Designing a nanobody for a charged helical surface

How does a protein grip a surface whose side chains are already well served by water? This helical site is rich in glutamate and aspartate, with several basic residues and a small hydrophobic patch, and any charge a binder buries needs compensation for the water it loses. The target is a 5-bromo-4-chloroindolyl phosphate hydrolysis family protein from Enterococcus faecalis. All structures and binding effects here come from computation rather than measurement.

Target sequence: LRRYKKIVKKTYIISYNELTNKSRNLKKIEQVELGVASAKGIFKHLVKYPEAITHFSDFLYHKVPEILRASERFLSIKEDKLSTEEITLATNGILSTIRVLSESITDDYEKLVSEASEEISLSKKLVERKNG

Starting nanobody: QVQLVESGGGLVQAGGSLRLSCAASGSISSFRRMGWYRQAPGKQRELVAVISPDGGIIYADSVEGRSTISSDNAKNTVYLQLSSLKPEDTAVYYCNAKRLLDPRSPSSGNYWGQGTQVTVSS

The two are predicted to dock like this:
């Protein structure tokens, strides 16, 4: 069960990355908000420290599935290339949702990185004192 | 404890232009992104434009083609040039910056300016 859940979440992140690469609009969001890069970073941490899953429940079970679904919906609508006002408004709404989710995923990753950076800084100071 | 100070707002006639500035008290290259939001009376705050250090830019649809966001790292300032202004652009414009969370600070890595009023008359 635990192995299955890890495999499923890795597949979701791979799919999110693949969908992002299919569209200039999604690539622009990634350039600014870094959601794919951040999701990969969180996943790597959870592989190394599976016990941290409880601290990333919202990321795993809500944010990642939601951004994947929103990305899929955006690409499906874009394939029609119809340019009515209603389709344009729907597409812009979906892109706004993807940007907000990408931002939120990156906020989660930056909190993780900030905590790890503090631990590394302390370890470096201890090594430098011993060598000094 | 980054401070963001907006300037350049004011009263302008429809069709006119304004350049908004956001000066930061620290290096803007250390933020993962900076940008502009606006809030009209009775409306929710909405995105206008954001820029990342590597030059990534997102504009809201309502201002795309009529706005330019840019940065000057030497002056630690982000600019928003608005042109072809319409009465519906009337709002308080807020500068925003996001950076990595600092464990030594209780505040988030999300900083807001006090806002600058832009009023577009018909």
């Amino acid at each position: 069960l635990r192995r299955y859940k890890k495999i499923v979440k890795k597949t979701y992140i791979i799919s999110y990355n693949e969908l992002t690469n299919k569209s200039r609009n999604l690539k622009k969001i990634e350039q600014v908000e870094l959601g794919v890069a951040s999701a990969k970073g969180i996943f790597k941490h959870l592989v190394k420290y599976p016990e941290a899953i409880t601290h990333f429940s919202d990321f795993l079970y809500h944010k990642v599935p939601e951004i994947l679904r929103a990305s899929e919906r955006f690409l499906s609508i874009k394939e029609d290339k119809l340019s009515t006002e209603e389709i344009t408004l729907a597409t812009n709404g979906i892109l706004s949702t993807i940007r907000v989710l990408s931002e939120s995923i990156t906020d989660d990753y930056e909190k993780l990185v900030s905590e790890a950076s503090e631990e590394i800084s302390l370890s470096k100071k201890l090594v430098e004192r011993k060598n000094g | 404890q980054v401070q963001l100070v907006e300037s350049g707002g004011g009263l302008v006639q429809a069709g006119g232009s304004l350049r908004l500035s956001c000066a930061a008290s620290g290096s803007i290259s250390s933020f993962r992104r900076m940008g502009w939001y606006r809030q009209a009376p009775g409306k929710q705050r909405e995105l206008v434009a954001v820029i990342s250090p590597d030059g990534g830019i997102i504009y809201a649809d309502s201002v795309e083609g009529r706005s330019t966001i840019s940065s000057d790292n030497a002056k630690n300032t982000v600019y928003l040039q608005l042109s072809s202004l319409k009465p519906e652009d009337t709002a308080v414009y807020y500068c925003n910056a996001k950076r990595l969370l600092d464990p030594r600070s209780p505040s988030s890595g999300n900083y807001w300016g006090q806002g600058t009023q832009v009023t577009v008359s018909s």

Numbering runs sequentially along each chain, without an antibody scheme. Initially, binder Arg32 in CDR1 forms salt bridges with target Glu33, Asp107 and Glu110, while binder Arg33 and Lys98 also pair with acids. CDR2 covers target Val32. Each variant is made from, and compared with, the best design so far, called the parent sequence.

What happens with Arg33→Phe/Leu100→Tyr, which puts aromatic rings in CDR1 and CDR3?

Prediction: The modelled interaction gets much weaker. In the parent sequence, Arg33 pairs with target Glu33 and Glu103, and Leu100 rests against target Glu110. The variant cannot be placed reliably. Losing the positive charge is a plausible cause, but neither edit is tested alone.

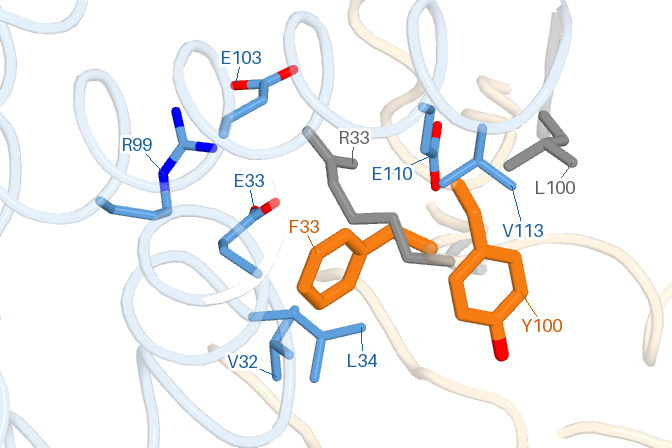
Arg33→Phe/Leu100→Tyr laid onto the earlier pose, with old side chains gray, new ones orange, and target residues including Glu33, Glu103 and Glu110 blue. Throughout, dashed lines are the polar contacts of just the one model drawn; a bond that most other predictions lack is treated as absent in the text.

How does trimming a CDR2 side chain, Ile58→Ala, affect the complex?

Prediction: Affinity is predicted to be far lower. The isoleucine lies against target Ile29, Val32 and Arg99, and with alanine no convincing pose emerges. A methyl group probably gives up that packing while offering nothing in exchange.

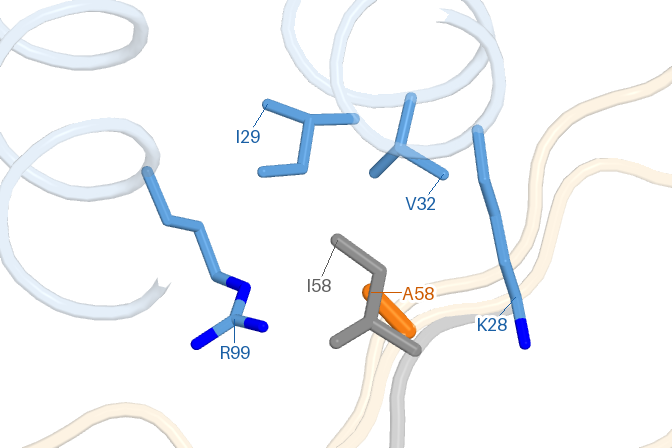
Ile58→Ala beside target Lys28, Ile29, Val32 and Arg99.

What should we expect from Pro103→His/Ser107→Gly in CDR3?

Prediction: Predicted affinity is higher, and both edits enter the parent sequence. Neither original residue has a steady partner. The new histidine hydrogen-bonds to target Ser117, while the glycine makes no lasting contact. That bond may explain the gain, though either edit could also help by making the loop more flexible.

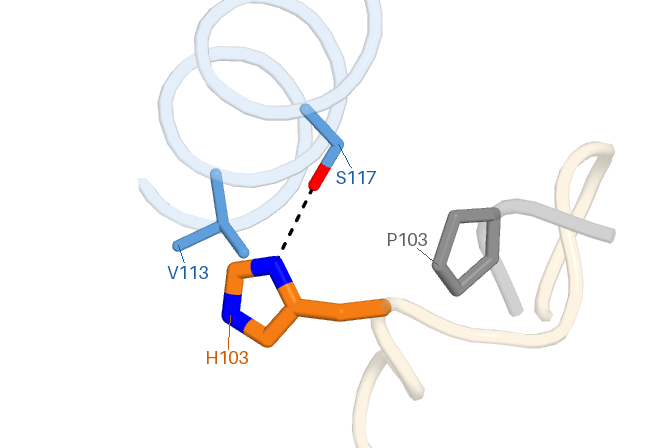
Pro103→His near target Val113 and Ser117, with the old binder laid onto the new pose.

What comes of exchanging one positive residue for another in CDR3, Lys98→Arg?

Prediction: The modelled interaction gets weaker, so lysine stays. Both side chains form salt bridges with target Glu103 and Asp107, so the local contacts do not explain the difference. Elsewhere, binder Asp61 loses its hydrogen bond to target Asn92, perhaps because the larger arginine alters how the nanobody sits.

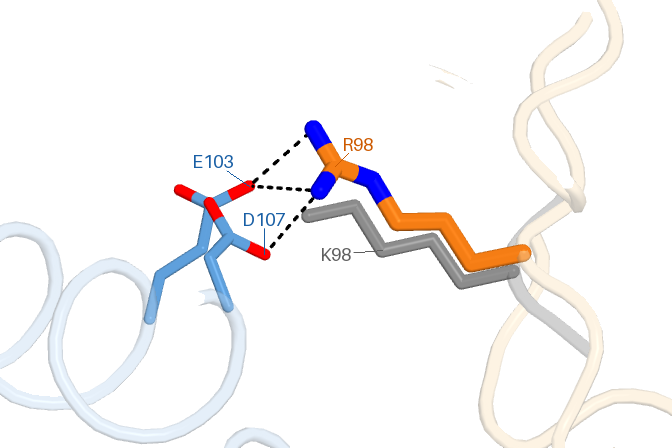
Lys98→Arg with target Glu103 and Asp107.

And if CDR2 gains a positive charge through Ile57→Arg?

Prediction: Computed affinity is much lower. The isoleucine only grazes target Lys28 and Val32, and the variant has no dependable pose. Repulsion from that lysine or a disturbed loop is conceivable, but such light contacts leave the cause uncertain.

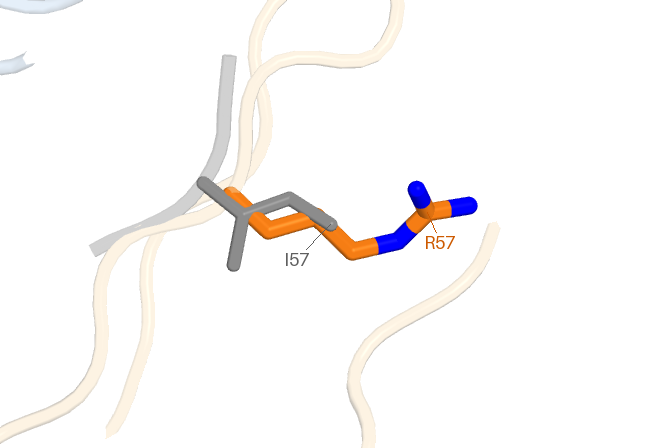
Ile57→Arg laid onto the earlier pose, with no target residue near enough to be drawn.

Suppose a positive charge moves along CDR3, through Lys98→Asn/Leu101→Arg: what follows?

Prediction: A far weaker modelled interaction follows, with no trustworthy bound arrangement. In the parent sequence, Lys98 bridges target Glu103 and Asp107, and Leu101 leans on target Glu110. Neutral asparagine cannot form salt bridges, and an arginine farther along apparently fails to compensate or does harm of its own.

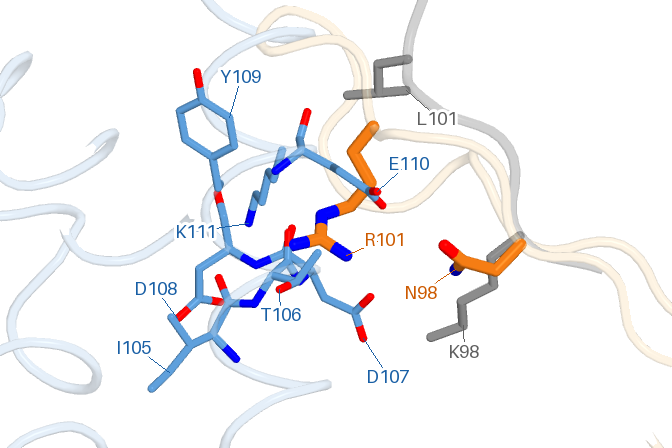
Lys98→Asn/Leu101→Arg laid onto the earlier pose, near target Thr106, Asp107, Glu110 and Lys111.

How does Arg32→Asn/Ser52→Tyr, spanning CDR1 and CDR2, fare?

Prediction: Its predicted affinity is far lower, and its placement is uncertain. The arginine that paired with target Glu33, Asp107 and Glu110 is gone, while a bulky ring replaces a serine that just brushed target Gln31 and Val32. Lost charge, crowding or both could be responsible.

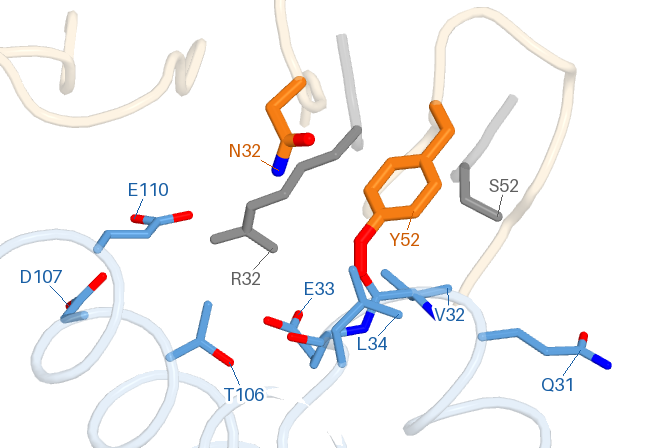
Arg32→Asn/Ser52→Tyr with target Gln31, Val32, Glu33, Asp107 and Glu110.

What does a larger hydrophobic residue in CDR3, Leu101→Phe, do?

Prediction: The modelled interaction is essentially unchanged, and the parent sequence keeps leucine. Where leucine contacts target Glu110, phenylalanine lies against target Val113 and Ser117, and binder Arg32 gains contact with target Leu34. One set of contacts seems to be traded for another of similar worth.

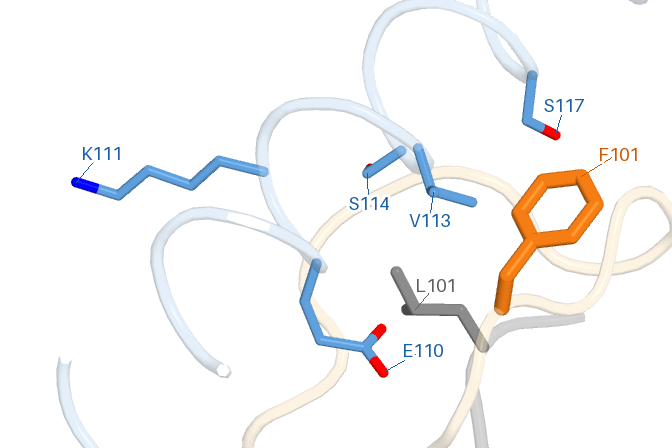
Leu101→Phe beside target Glu110, Val113 and Ser117.

Where do neutral polar residues in CDR1 and CDR2, Arg32→Thr/Ile57→Gln, take us?

Prediction: Computed affinity ends up much lower, and no reliable complex emerges. Threonine cannot reproduce the arginine's salt bridges to target Glu33, Asp107 and Glu110. The isoleucine only skims target Lys28 and Val32, but replacing it alone has already proved costly, so either edit may contribute.

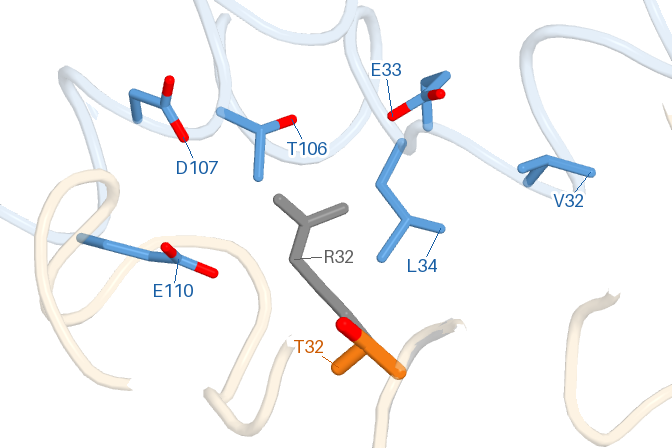
Arg32→Thr laid onto the earlier pose, near target Glu33, Asp107 and Glu110.

What about Ile58→Asp/Ser105→Tyr, an acid in CDR2 and a ring in CDR3?

Prediction: The modelled interaction gets stronger, and this variant becomes the parent sequence. The isoleucine touched target Lys28, Ile29, Val32 and Arg99. Aspartate stays against the first two and forms a salt bridge with that arginine, plausibly supplying the compensation that alanine lacked. Binder position 105 has no steady contact before or after, although its contribution cannot be separated.

The pose also shifts. Binder Arg32 gains a hydrogen bond to the backbone of target Glu103 but releases target Glu33. In the binder framework, Asp61 hydrogen-bonds to target Asn25, and Glu64 pairs with target Arg24. Binder Arg33 escapes the nearby like charge of target Arg99, while binder Asp54 loses a backbone hydrogen bond with target Gln31.

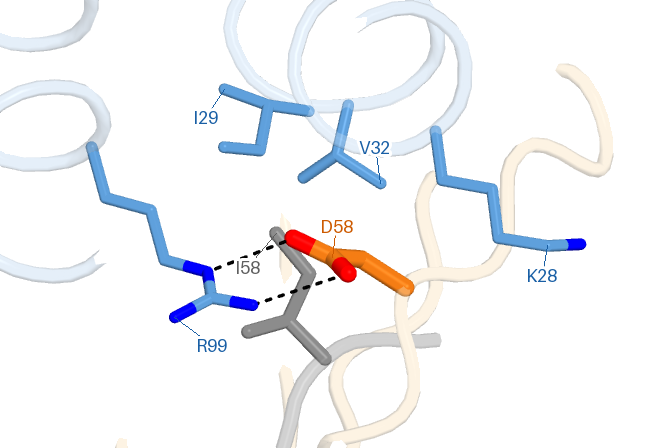
Ile58→Asp among target Lys28, Ile29, Val32 and Arg99.

In this new pose, what is the effect of Arg32→Tyr/Leu101→Ile?

Prediction: Predicted affinity is far lower, with no well-defined pose. Tyrosine lacks the charge that paired binder Arg32 with target Asp107 and Glu110. Binder Leu101 had been contacting target Asp107 and Lys111, with a backbone hydrogen bond to target Glu110, and isoleucine's branching near the backbone might disturb that fit as well.

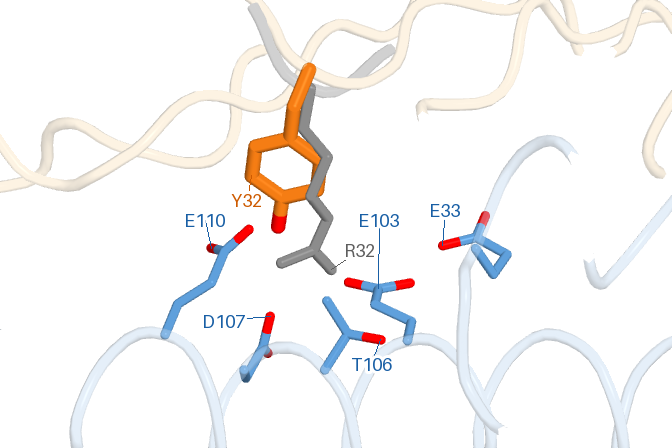
Arg32→Tyr laid onto the earlier pose, near target Glu103, Asp107 and Glu110.

What happens when a CDR2 ring gives way to an amide, Tyr59→Gln?

Prediction: Computed affinity is higher, and glutamine joins the parent sequence. Tyrosine makes only glancing contact with target Arg99, as glutamine does with target Lys28 and Arg99. Meanwhile binder Asp58 gains packing against target Val32, and binder Leu100 takes over from binder Arg32 in packing against target Glu110. The benefit may therefore be indirect.

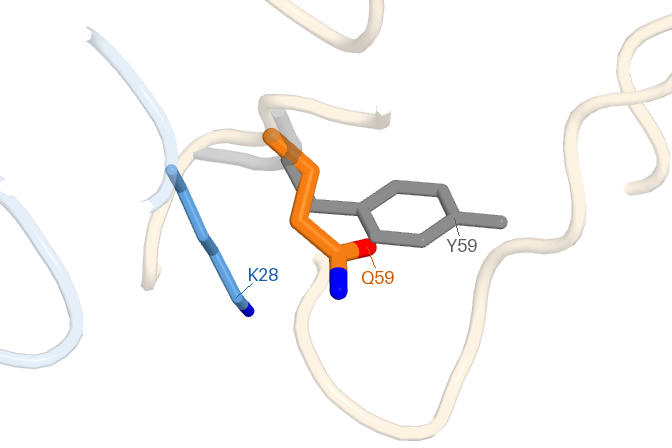
Tyr59→Gln near target Lys28.

How does the design respond to Ile57→Thr/His103→Pro, which returns proline to CDR3?

Prediction: The modelled interaction gets much weaker. Threonine, like isoleucine, scarcely reaches target Lys28, Gln31 and Val32. The histidine, however, had come to nestle against target Lys111, Ser114, Glu115 and Glu118, hydrogen-bonding to Ser114 and Glu118, whereas proline merely brushes target Ser117. Binder Arg32 and Asp61 also lose hydrogen bonds. The contacts point toward the proline without clearing the threonine.

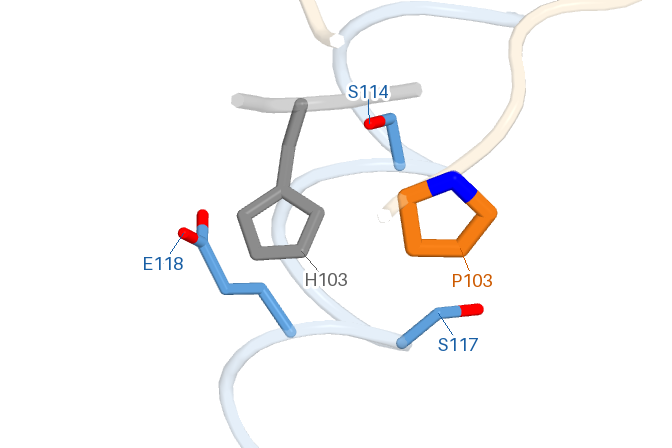
His103→Pro near target Ser114, Ser117 and Glu118, with the old binder laid onto the new pose.

What if Asp58→Asn/Arg104→Phe removes a charge from both CDR2 and CDR3?

Prediction: Affinity is predicted to be much lower. Asparagine still touches target Ile29 and Val32 but loses the salt bridge to target Arg99. Phenylalanine finds no steady partner where arginine paired with target Glu118. The framework links to target Asn25 and Arg24 disappear too. Either lost charge could underlie the decline.

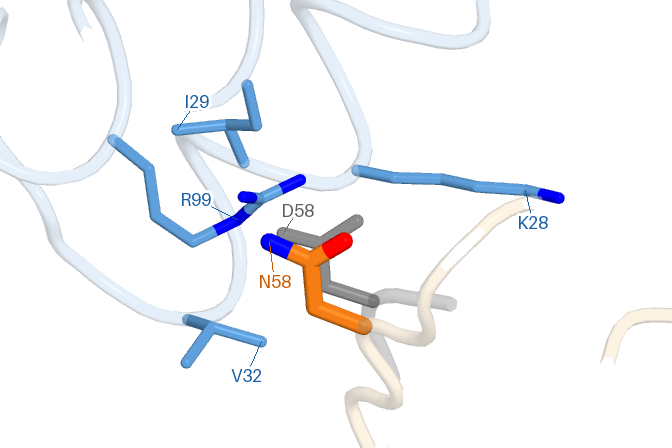
Asp58→Asn with target Lys28, Ile29, Val32 and Arg99.

What would you expect of Arg32→Asp/Asp58→Phe?

Prediction: The modelled interaction is far weaker, and no credible pose is found. The first edit puts an acid where arginine paired with target Asp107 and Glu110, probably causing repulsion. The second replaces the partner of target Arg99 with a large neutral ring.

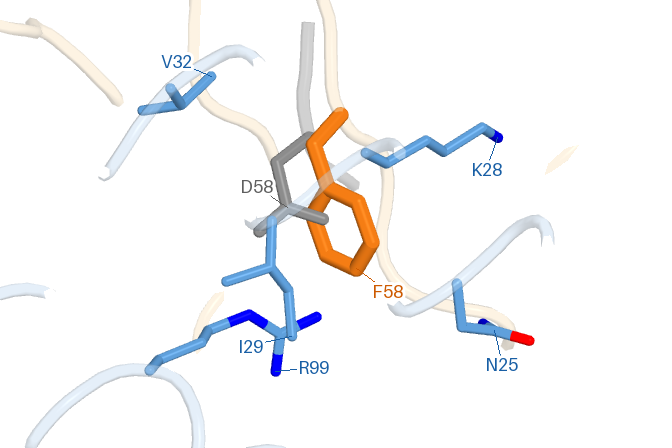
Asp58→Phe laid onto the earlier pose, near target Lys28, Ile29, Val32 and Arg99.

How does the combination Arg32→Asn/His103→Pro turn out?

Prediction: Computed affinity is far lower, and the binding geometry is unresolved. The variant removes both the arginine serving target Asp107 and Glu110 and the histidine bonded to target Ser114 and Glu118, so it probably loosens separate parts of the interface at once.

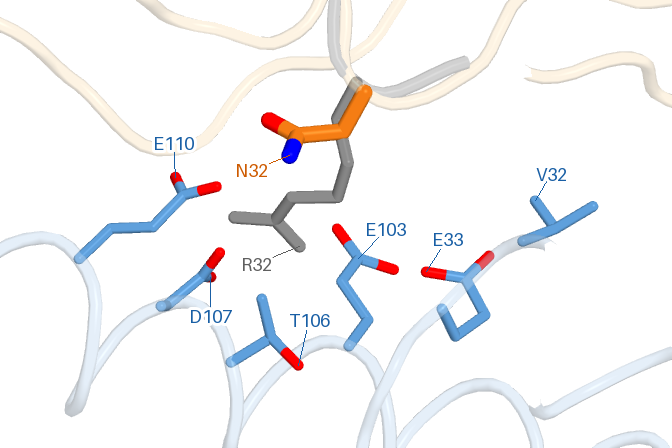
Arg32→Asn laid onto the earlier pose, near target Glu103, Asp107 and Glu110.

What does Leu100→Arg/His103→Tyr do within CDR3?

Prediction: Predicted affinity stays about level, and neither edit is kept. Arginine rests on target Glu110 as leucine did, without a salt bridge. Tyrosine preserves the packing against target Lys111, Ser114 and Glu115 and the backbone hydrogen bond to Ser114, but loses histidine's other hydrogen bonds. Binder Asp102 gains contact with target Ser114, perhaps offsetting that loss.

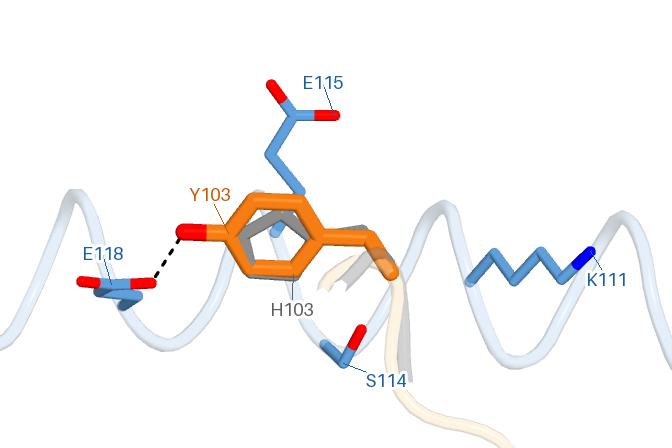
His103→Tyr beside target Lys111, Ser114, Glu115 and Glu118.

The best design overall carries Ile58→Asp/Tyr59→Gln/Pro103→His/Ser105→Tyr/Ser107→Gly. Its predicted affinity is far higher than the starting nanobody's, and its interface is modelled with confidence.

Final sequence: QVQLVESGGGLVQAGGSLRLSCAASGSISSFRRMGWYRQAPGKQRELVAVISPDGGIDQADSVEGRSTISSDNAKNTVYLQLSSLKPEDTAVYYCNAKRLLDHRYPGSGNYWGQGTQVTVSS

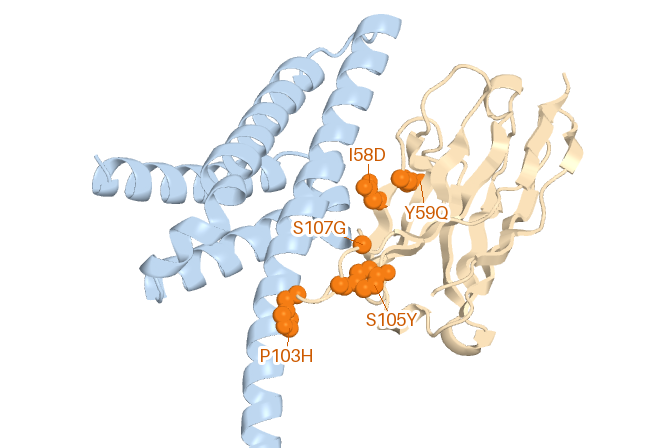
The whole final complex, with the target pale blue, the binder pale orange and side chains that differ from the start as orange spheres.

So what does this target want from a binder? The predictions favor positive residues placed precisely against its acids: binder Arg32 at target Asp107 and Glu110, binder Arg33 at target Glu33 and Glu103, and binder Lys98, in preference to arginine, at target Glu103 and Asp107. Its basic residues are met by binder acids, with Asp58, Asp61 and Glu64 pairing with target Arg99, Lys78 and Arg24 respectively.

Around these charges, the favored binder covers target Val32 with Val50 and Asp58, and has glutamine rather than tyrosine at 59. Its CDR3 offers leucine or phenylalanine at 101, a ring such as histidine or possibly tyrosine at 103, and Arg104 for target Glu118.

The predictions argue against alanine at binder position 58 and arginine at 57, where isoleucine is safest despite its faint contacts. They also discourage removing the salt-bridging charges or restoring proline at 103, although that evidence comes from paired edits.